# Shaping a minibinder against an Imm51 family immunity protein

A tryptophan on a target helix offers its broad ring to the binder, in a site that also includes aromatic residues on strands and acidic residues in loops. The target is a bacterial Imm51 family immunity protein, and its partner is an 84-residue helical minibinder.

Target sequence: CIWGVMKIETYKPFFVNYDDGDEGTLNLYDWDMESRVSVFESLGREGSGYDWDAIARLLASKMGSEKSRSLHFNSEAGMLSVYGPPEILLVLAEKLHNVFCDEQEIASCVSAMGAA

Starting binder: PSNLERKMRAVRRGNRKLASIDDETPLEDMIRAGKFQYNLIKSLIREYRENPDPEEREEIVEILEEAAEKLSDLAFRIMKKLLQ

This is the structural model for those sequences.
Amino acid sequence: CIWGVMKIETYKPFFVNYDDGDEGTLNLYDWDMESRVSVFESLGREGSGYDWDAIARLLASKMGSEKSRSLHFNSEAGMLSVYGPPEILLVLAEKLHNVFCDEQEIASCVSAMGAA
Amino acid sequence: PSNLERKMRAVRRGNRKLASIDDETPLEDMIRAGKFQYNLIKSLIREYRENPDPEEREEIVEILEEAAEKLSDLAFRIMKKLLQ
């Protein structure tokens, strides 16, 4: 893995980075979003970092209010960006990975965002 | 902490991780670390361009100057590894 201790395949293409005892970061970058843009476009969305931010917020909300409140979202069109406790970010990254790898999961998340 | 403070901390952390790269680091990991840091730098540059506070702008510049130095060092290591 990139940093010697991260299991990059578990989170691909999301990155989680942290130091001991510090707030971590979870990111997805525009070049890794490209492979899913057409899926989002078929659903009426741009497939940008804002769309992934919305999915991440949805997934986080299912983890409970205490854990969800510990996360700080600061995404841009070209970058999903979430800060928080590393152990919570790792769980979120795995959930995001599963959504990323499955077009039906992407569609399910987009549908759930619209139903709110 | 503010969103700016979080971004600055993230770039500083990336600079430290780039500094830990050595000749034994796999090439794939060097390239990924560079890509990761480059994207964070782009985001912090946007913060600089939008921030009117001279003191905060100066702090951002210091972080970006270090980031440029670490990325330059990394590019050199990548070049050496490719030329072996």

Every structure and every effect on binding described here is computed rather than measured. Each round edits the baseline, meaning the best binder so far.

## The first helix and the target's acidic loop

Q: Binder Arg6 lies against target Glu23, His72 and Tyr83, with a salt bridge to Glu23 and a hydrogen bond to His72. What does p.Arg6Leu do?

A: Computed binding goes down, and the edit is dropped. The variant cannot be placed reliably on the target, but leucine presumably lacks the charge and reach this spot needs.

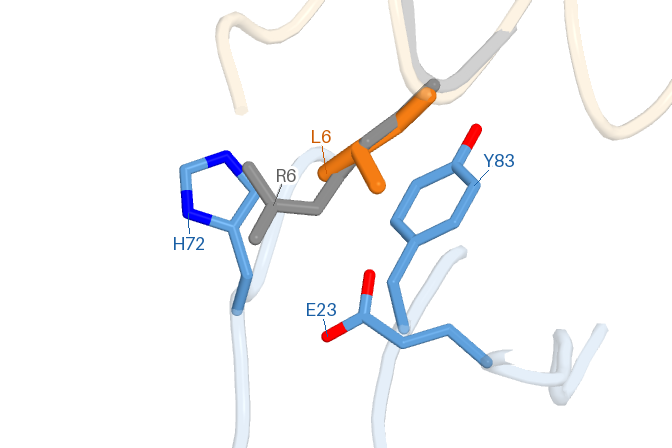
The p.Arg6Leu edit, old side chain gray and new orange, with target Glu23, His72 and Tyr83 in blue. The close-ups each come from a single predicted structure, whose polar contacts are dashed; the description keeps to bonds found in a majority of the models.

Q: Binder Arg13 rests on target Asn17, Tyr18 and Asp19 and hydrogen-bonds to the Glu23 backbone. How does p.Arg13Ile fare?

A: It is predicted to impair binding, so Arg13 stays. No dependable pose emerges. An isoleucine side chain cannot donate hydrogen bonds and probably suits this polar stretch poorly.

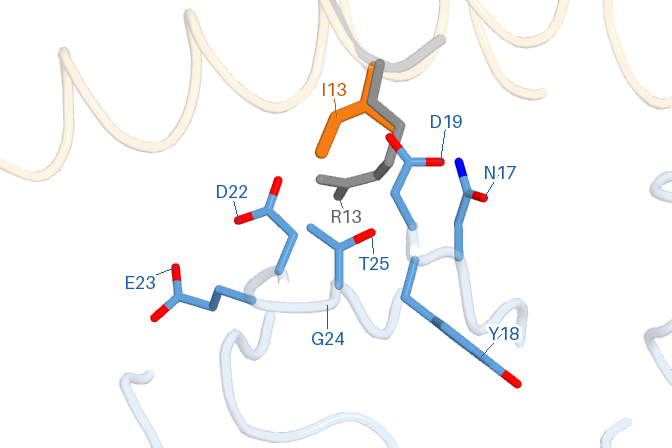
The p.Arg13Ile variant laid onto the earlier pose, near target Asn17, Tyr18, Asp19 and Glu23.

## The second helix and target Glu76

Q: Binder Asn39 touches target Tyr29 and Trp31, binder Leu40 grazes target Asn27, Tyr29 and Met79, and binder Arg46 pairs with target Glu76. What follows from p.Asn39Phe, p.Leu40Pro and p.Arg46Leu?

A: The combination is expected to hurt and is discarded, with its contacts unresolved. Proline may disrupt the helix and leucine cannot keep the salt bridge, but the round isolates neither cause.

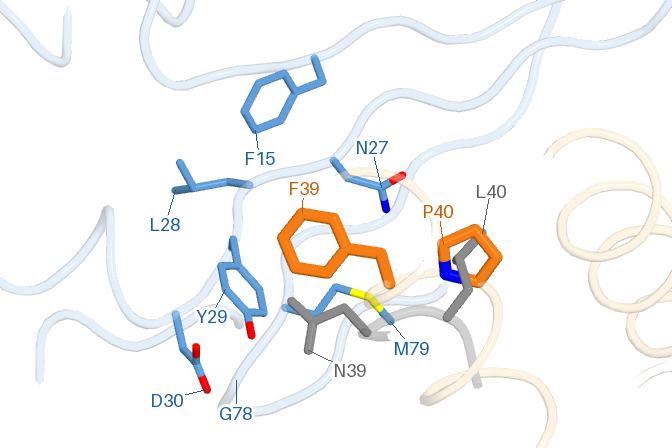
The p.Asn39Phe and p.Leu40Pro edits beside target Asn27, Tyr29 and Met79.

Q: Binder Ser43 hydrogen-bonds to target Glu76. What about p.Ser43Arg?

A: It is predicted to be tolerated, with no clear gain, and the baseline stands. In a shifted pose, the arginine forms a salt bridge with target Glu76, hydrogen-bonds to Asn74 and Ser81, and touches Met79. Meanwhile binder Lys7 loses target Glu76 and binder Lys17 loses target Asn17, so gains and losses may cancel.

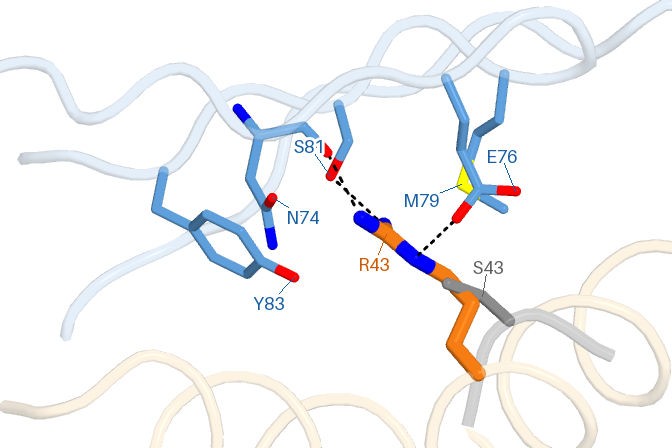
The p.Ser43Arg edit among target Asn74, Glu76, Met79 and Ser81.

## The patch around target His72 and Tyr83

Q: Binder Arg6 engages target Glu23, His72 and Tyr83, while binder Asp29, on the second helix, has no stable partner. What happens with p.Arg6Lys and p.Asp29Gly?

A: Computed binding falls, and neither edit is kept. The pose is uncertain. Lysine preserves the charge but lacks arginine's flat guanidinium group, and glycine could also loosen its helix.

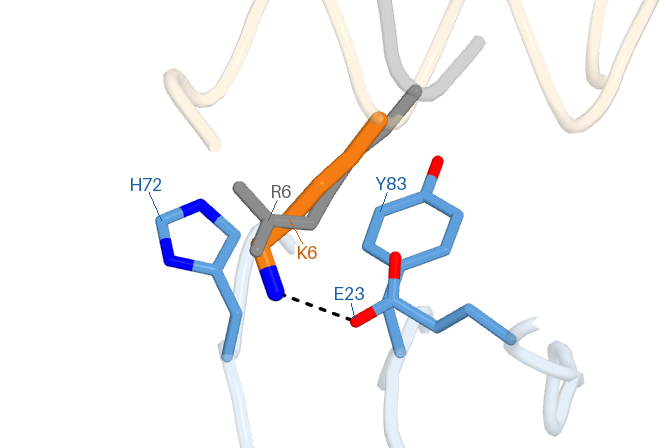
The p.Arg6Lys edit with target Glu23, His72 and Tyr83.

Q: What if p.Arg6Lys, at that same patch, comes with p.Lys35Phe, replacing a second-helix lysine that leans on target Trp31?

A: This pair is predicted to be damaging and is set aside, again without a trustworthy pose. The shared edit suggests that charge alone is insufficient at position 6, though lysine is never tested there by itself.

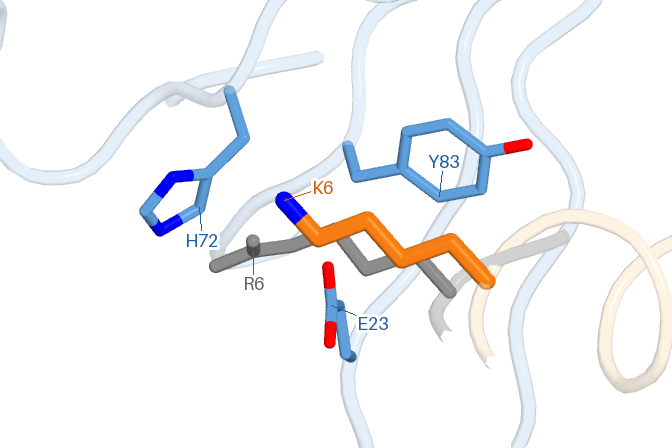
Target Glu23, His72 and Tyr83 around p.Arg6Lys.

Q: How does p.Arg6Met alone compare with the arginine facing target Glu23, His72 and Tyr83?

A: It is expected to hurt, leaving the baseline unchanged. No reliable contacts can be read, but a long, flexible side chain without charge seems an inadequate substitute too.

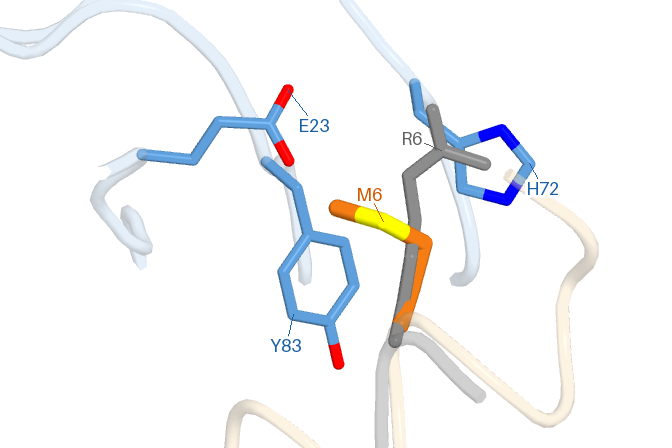
The p.Arg6Met edit near target Glu23, His72 and Tyr83.

## The aromatic face

Q: Binder Lys17, late in the first helix, touches target Trp3 and Asn17 and hydrogen-bonds to the latter. What does p.Lys17Leu bring?

A: Computed binding goes up sharply, and this variant becomes the baseline. Leucine settles against target Phe15 and Asn17 without the hydrogen bond. The likely benefit is having a nonpolar side chain beside aromatic rings, where partly burying a charge is costly.

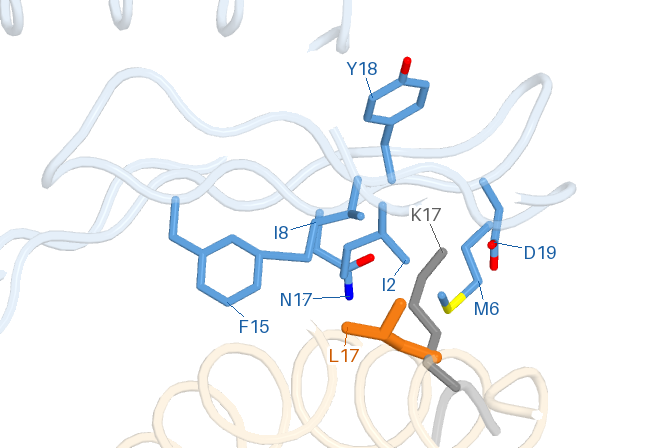
The p.Lys17Leu edit with target Ile2, Met6, Phe15 and Asn17.

Q: Binder Asn39 sits against target Tyr29 and Trp31, while binder Leu40 only brushes target Asn27, Tyr29 and Met79. How do p.Asn39Ala and p.Leu40His fare?

A: They are predicted to improve binding, and both carry forward. Alanine keeps the aromatic contacts, while histidine nestles against target Tyr29 and Met79 and hydrogen-bonds to Tyr29. The pose shifts, bringing binder Leu17 onto target Ile2 and Trp3. Histidine's polar ring plausibly suits the tyrosine, but the two edits' contributions cannot be separated.

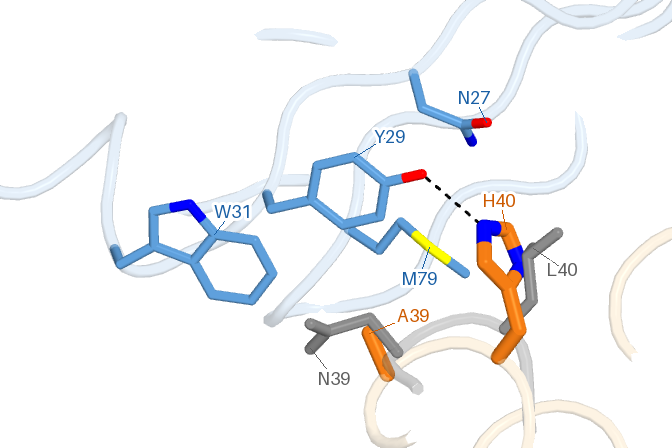
The p.Asn39Ala and p.Leu40His edits facing target Asn27, Tyr29, Trp31 and Met79.

Q: Binder Phe36, on the second helix, contacts target Trp3, Phe15, Tyr29 and Trp31. Binder Ala10 and Ile63, on the first and third helices, make no lasting contact. What comes of p.Ala10Glu, p.Phe36Ile and p.Ile63Thr?

A: The set is predicted to be advantageous and joins the baseline. Binder Glu10 hydrogen-bonds to target Asn17 and Thr25, the isoleucine retains target Phe15, Tyr29 and Trp31, and the threonine remains unengaged. Binder Arg9 also reaches target Glu23 and Thr25. The added polar network may explain the gain, although no edit is isolated.

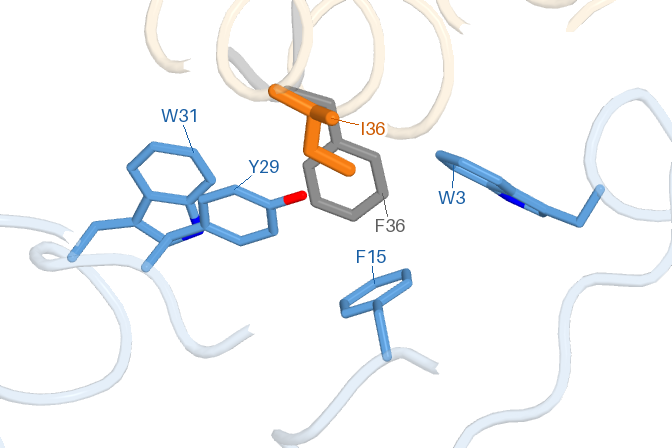
The p.Phe36Ile edit among target Trp3, Phe15, Tyr29 and Trp31.

## The flanks and the target's amino terminus

Q: Binder Arg6 bridges to target Glu23 and lies on His72 and Tyr83, while binder Ile21, in a loop, touches target Ile2. What do p.Arg6Met and p.Ile21Leu do?

A: They lower computed binding and are dropped. Methionine keeps the ring contacts but loses the salt bridge, and leucine has no consistent hold on the target. Either loss could matter.

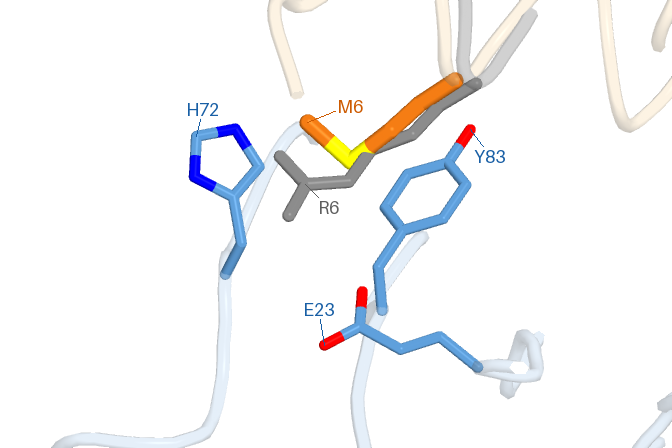
The p.Arg6Met edit alongside target Glu23, His72 and Tyr83.

Q: Binder Arg6 holds that same patch, binder Ile36 meets target Phe15, Tyr29 and Trp31, and binder Arg46 pairs with target Glu76. What about p.Arg6Ser, p.Ile36Leu and p.Arg46Phe?

A: Computed binding drops steeply, so the baseline holds. Serine hydrogen-bonds to target Glu23 and touches Tyr83 but loses His72. Leucine meets target Trp3 and Tyr29 while giving up Phe15 and Trp31, and phenylalanine merely skims Glu76. Lost salt bridges and altered packing probably add up.

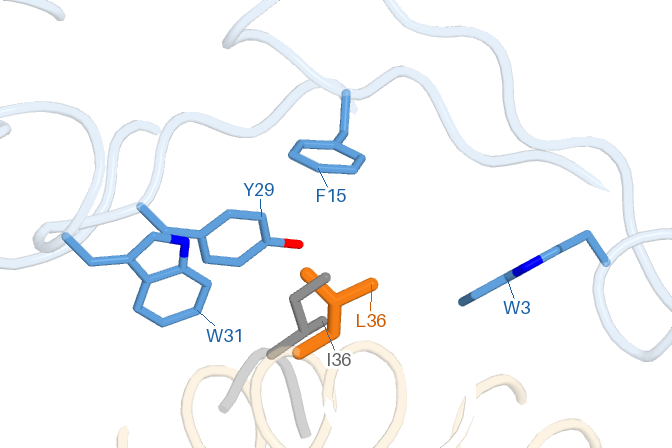
The p.Ile36Leu edit with target Trp3, Phe15, Tyr29 and Trp31.

Q: Binder Leu17 now rests on target Ile2 and Trp3. How does p.Leu17Met compare?

A: Predicted binding is about the same, and leucine stays. Methionine touches target Trp3 and Met6, suggesting that nonpolar character matters more here than exact shape.

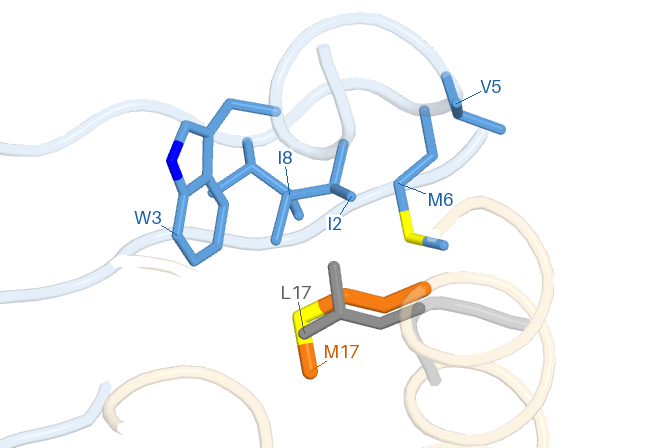
The p.Leu17Met edit beside target Ile2, Trp3 and Met6.

Q: Binder Gly14, on the first helix, has no regular partner, and binder Arg32, on the second, lies against target Trp3. What follows from p.Gly14Leu and p.Arg32Met?

A: Together they are expected to help, and both enter the baseline. Methionine spans target Trp3 and Trp31, while leucine lightly brushes Met6 and Asn17. Binder His40 also gains a hydrogen bond to target Asn27. Methionine may suit the tryptophans, and replacing glycine may steady the helix, but neither can claim the gain alone.

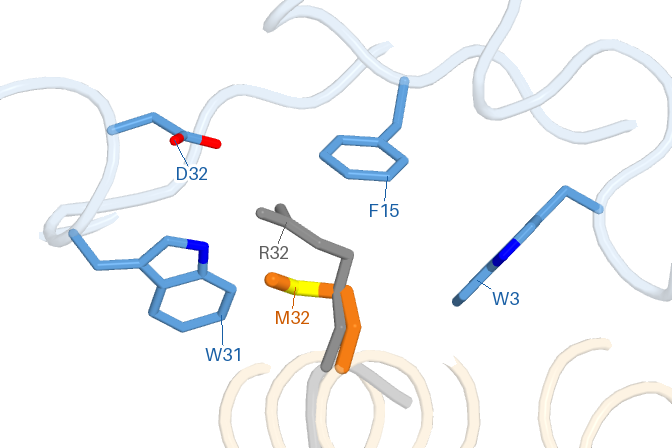
The p.Arg32Met edit near target Trp3, Phe15, Trp31 and Asp32.

## The aromatic center and its polar border

Q: Binder Arg16, on the first helix, forms a salt bridge with target Asp19, and binder Ile36 contacts target Trp3, Phe15, Tyr29 and Trp31. What happens with p.Arg16Glu and p.Ile36Ser?

A: The pair is predicted to impair binding and is not kept. Glutamate finds no stable partner, and serine retains only target Tyr29. Both the charge reversal and the loss of nonpolar bulk are plausible causes.

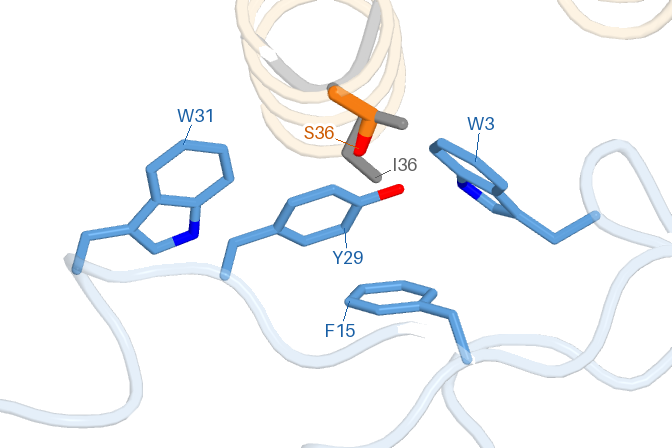
The p.Ile36Ser edit facing target Trp3, Phe15, Tyr29 and Trp31.

Q: On the first helix, binder Asn3 touches target Asn74, and binder Arg9 pairs with target Asp22 and Glu23. How do p.Asn3Ala and p.Arg9Lys fare?

A: Computed binding holds roughly level, and the baseline is retained. Alanine scarcely reaches target Asn74, and lysine keeps only the Asp22 salt bridge. A new hydrogen bond from binder Arg13 to target Thr25 may offset the losses.

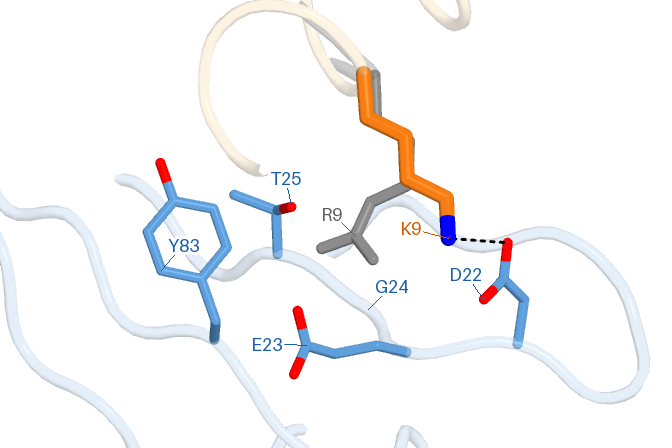
The p.Arg9Lys edit with target Asp22, Glu23 and Thr25.

Q: Binder Arg13 now bridges to target Asp19 and Asp22, touches Asn17 and Tyr18, and hydrogen-bonds to the Asn17 and Glu23 backbones. Binder Asp29 touches and hydrogen-bonds to target Trp3. What do p.Arg13Glu and p.Asp29Glu do?

A: They are predicted to be damaging and are discarded. Binder Glu13 hydrogen-bonds to target Asn17 but sits near negatively charged Asp19, which also loses its salt bridge to binder Arg16. Binder Glu29 contacts target Cys1, Ile2 and Trp3. Repulsion and lost salt bridges at the acidic loop likely outweigh that added packing.

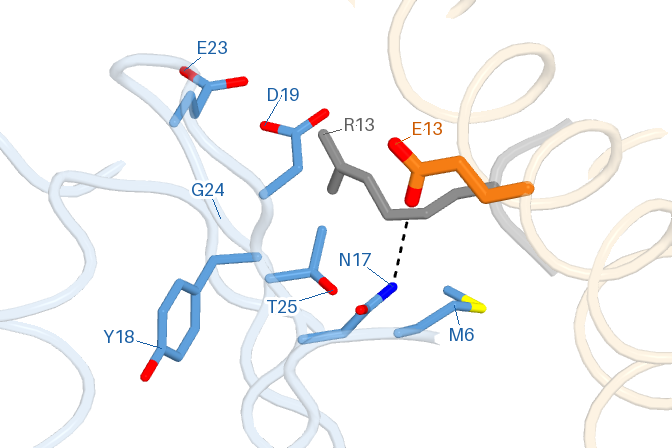
The p.Arg13Glu edit beside target Asn17, Tyr18, Asp19 and Glu23.

## The whole interface

The best design carries p.Ala10Glu, p.Gly14Leu, p.Lys17Leu, p.Arg32Met, p.Phe36Ile, p.Asn39Ala, p.Leu40His and p.Ile63Thr. Its computed binding is far above that of the starting binder, and its interface is modelled with confidence.

Final binder: PSNLERKMREVRRLNRLLASIDDETPLEDMIMAGKIQYAHIKSLIREYRENPDPEEREEIVETLEEAAEKLSDLAFRIMKKLLQ

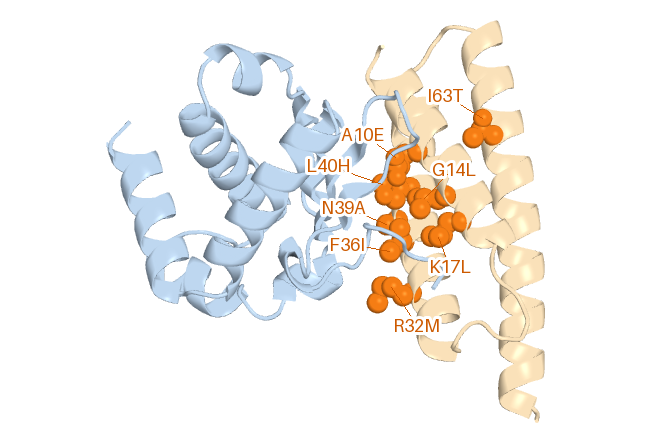
The final complex, with the target pale blue, the binder pale orange and side chains that differ from the start as orange spheres.

The predictions favor positive charge along the binder's first helix. Arg6 meets target Glu23, His72 and Tyr83, while binder Arg9, Arg13 and Arg16 line the acidic loop. Single edits support arginine at positions 6 and 13, whereas position 9 appears to accept lysine. Binder Glu10 adds hydrogen bonds to neutral target Asn17 and Thr25, and binder Lys7, Ser43 and Arg46 surround target Glu76.

Against the target's amino terminus and aromatic face, the predictions favor nonpolar side chains of moderate size. Leucine or methionine at binder position 17 has the clearest support. Binder Met32, Ile36, a small Ala39 and a hydrogen-bonding His40 complete this surface, though their evidence comes from combined edits.

The predictions argue against replacing binder Arg6 or Arg13, or keeping lysine at position 17. With less certainty, they also disfavor acidic residues facing target Asp19, serine at binder position 36, proline within the second helix and nonpolar replacements for binder Arg46.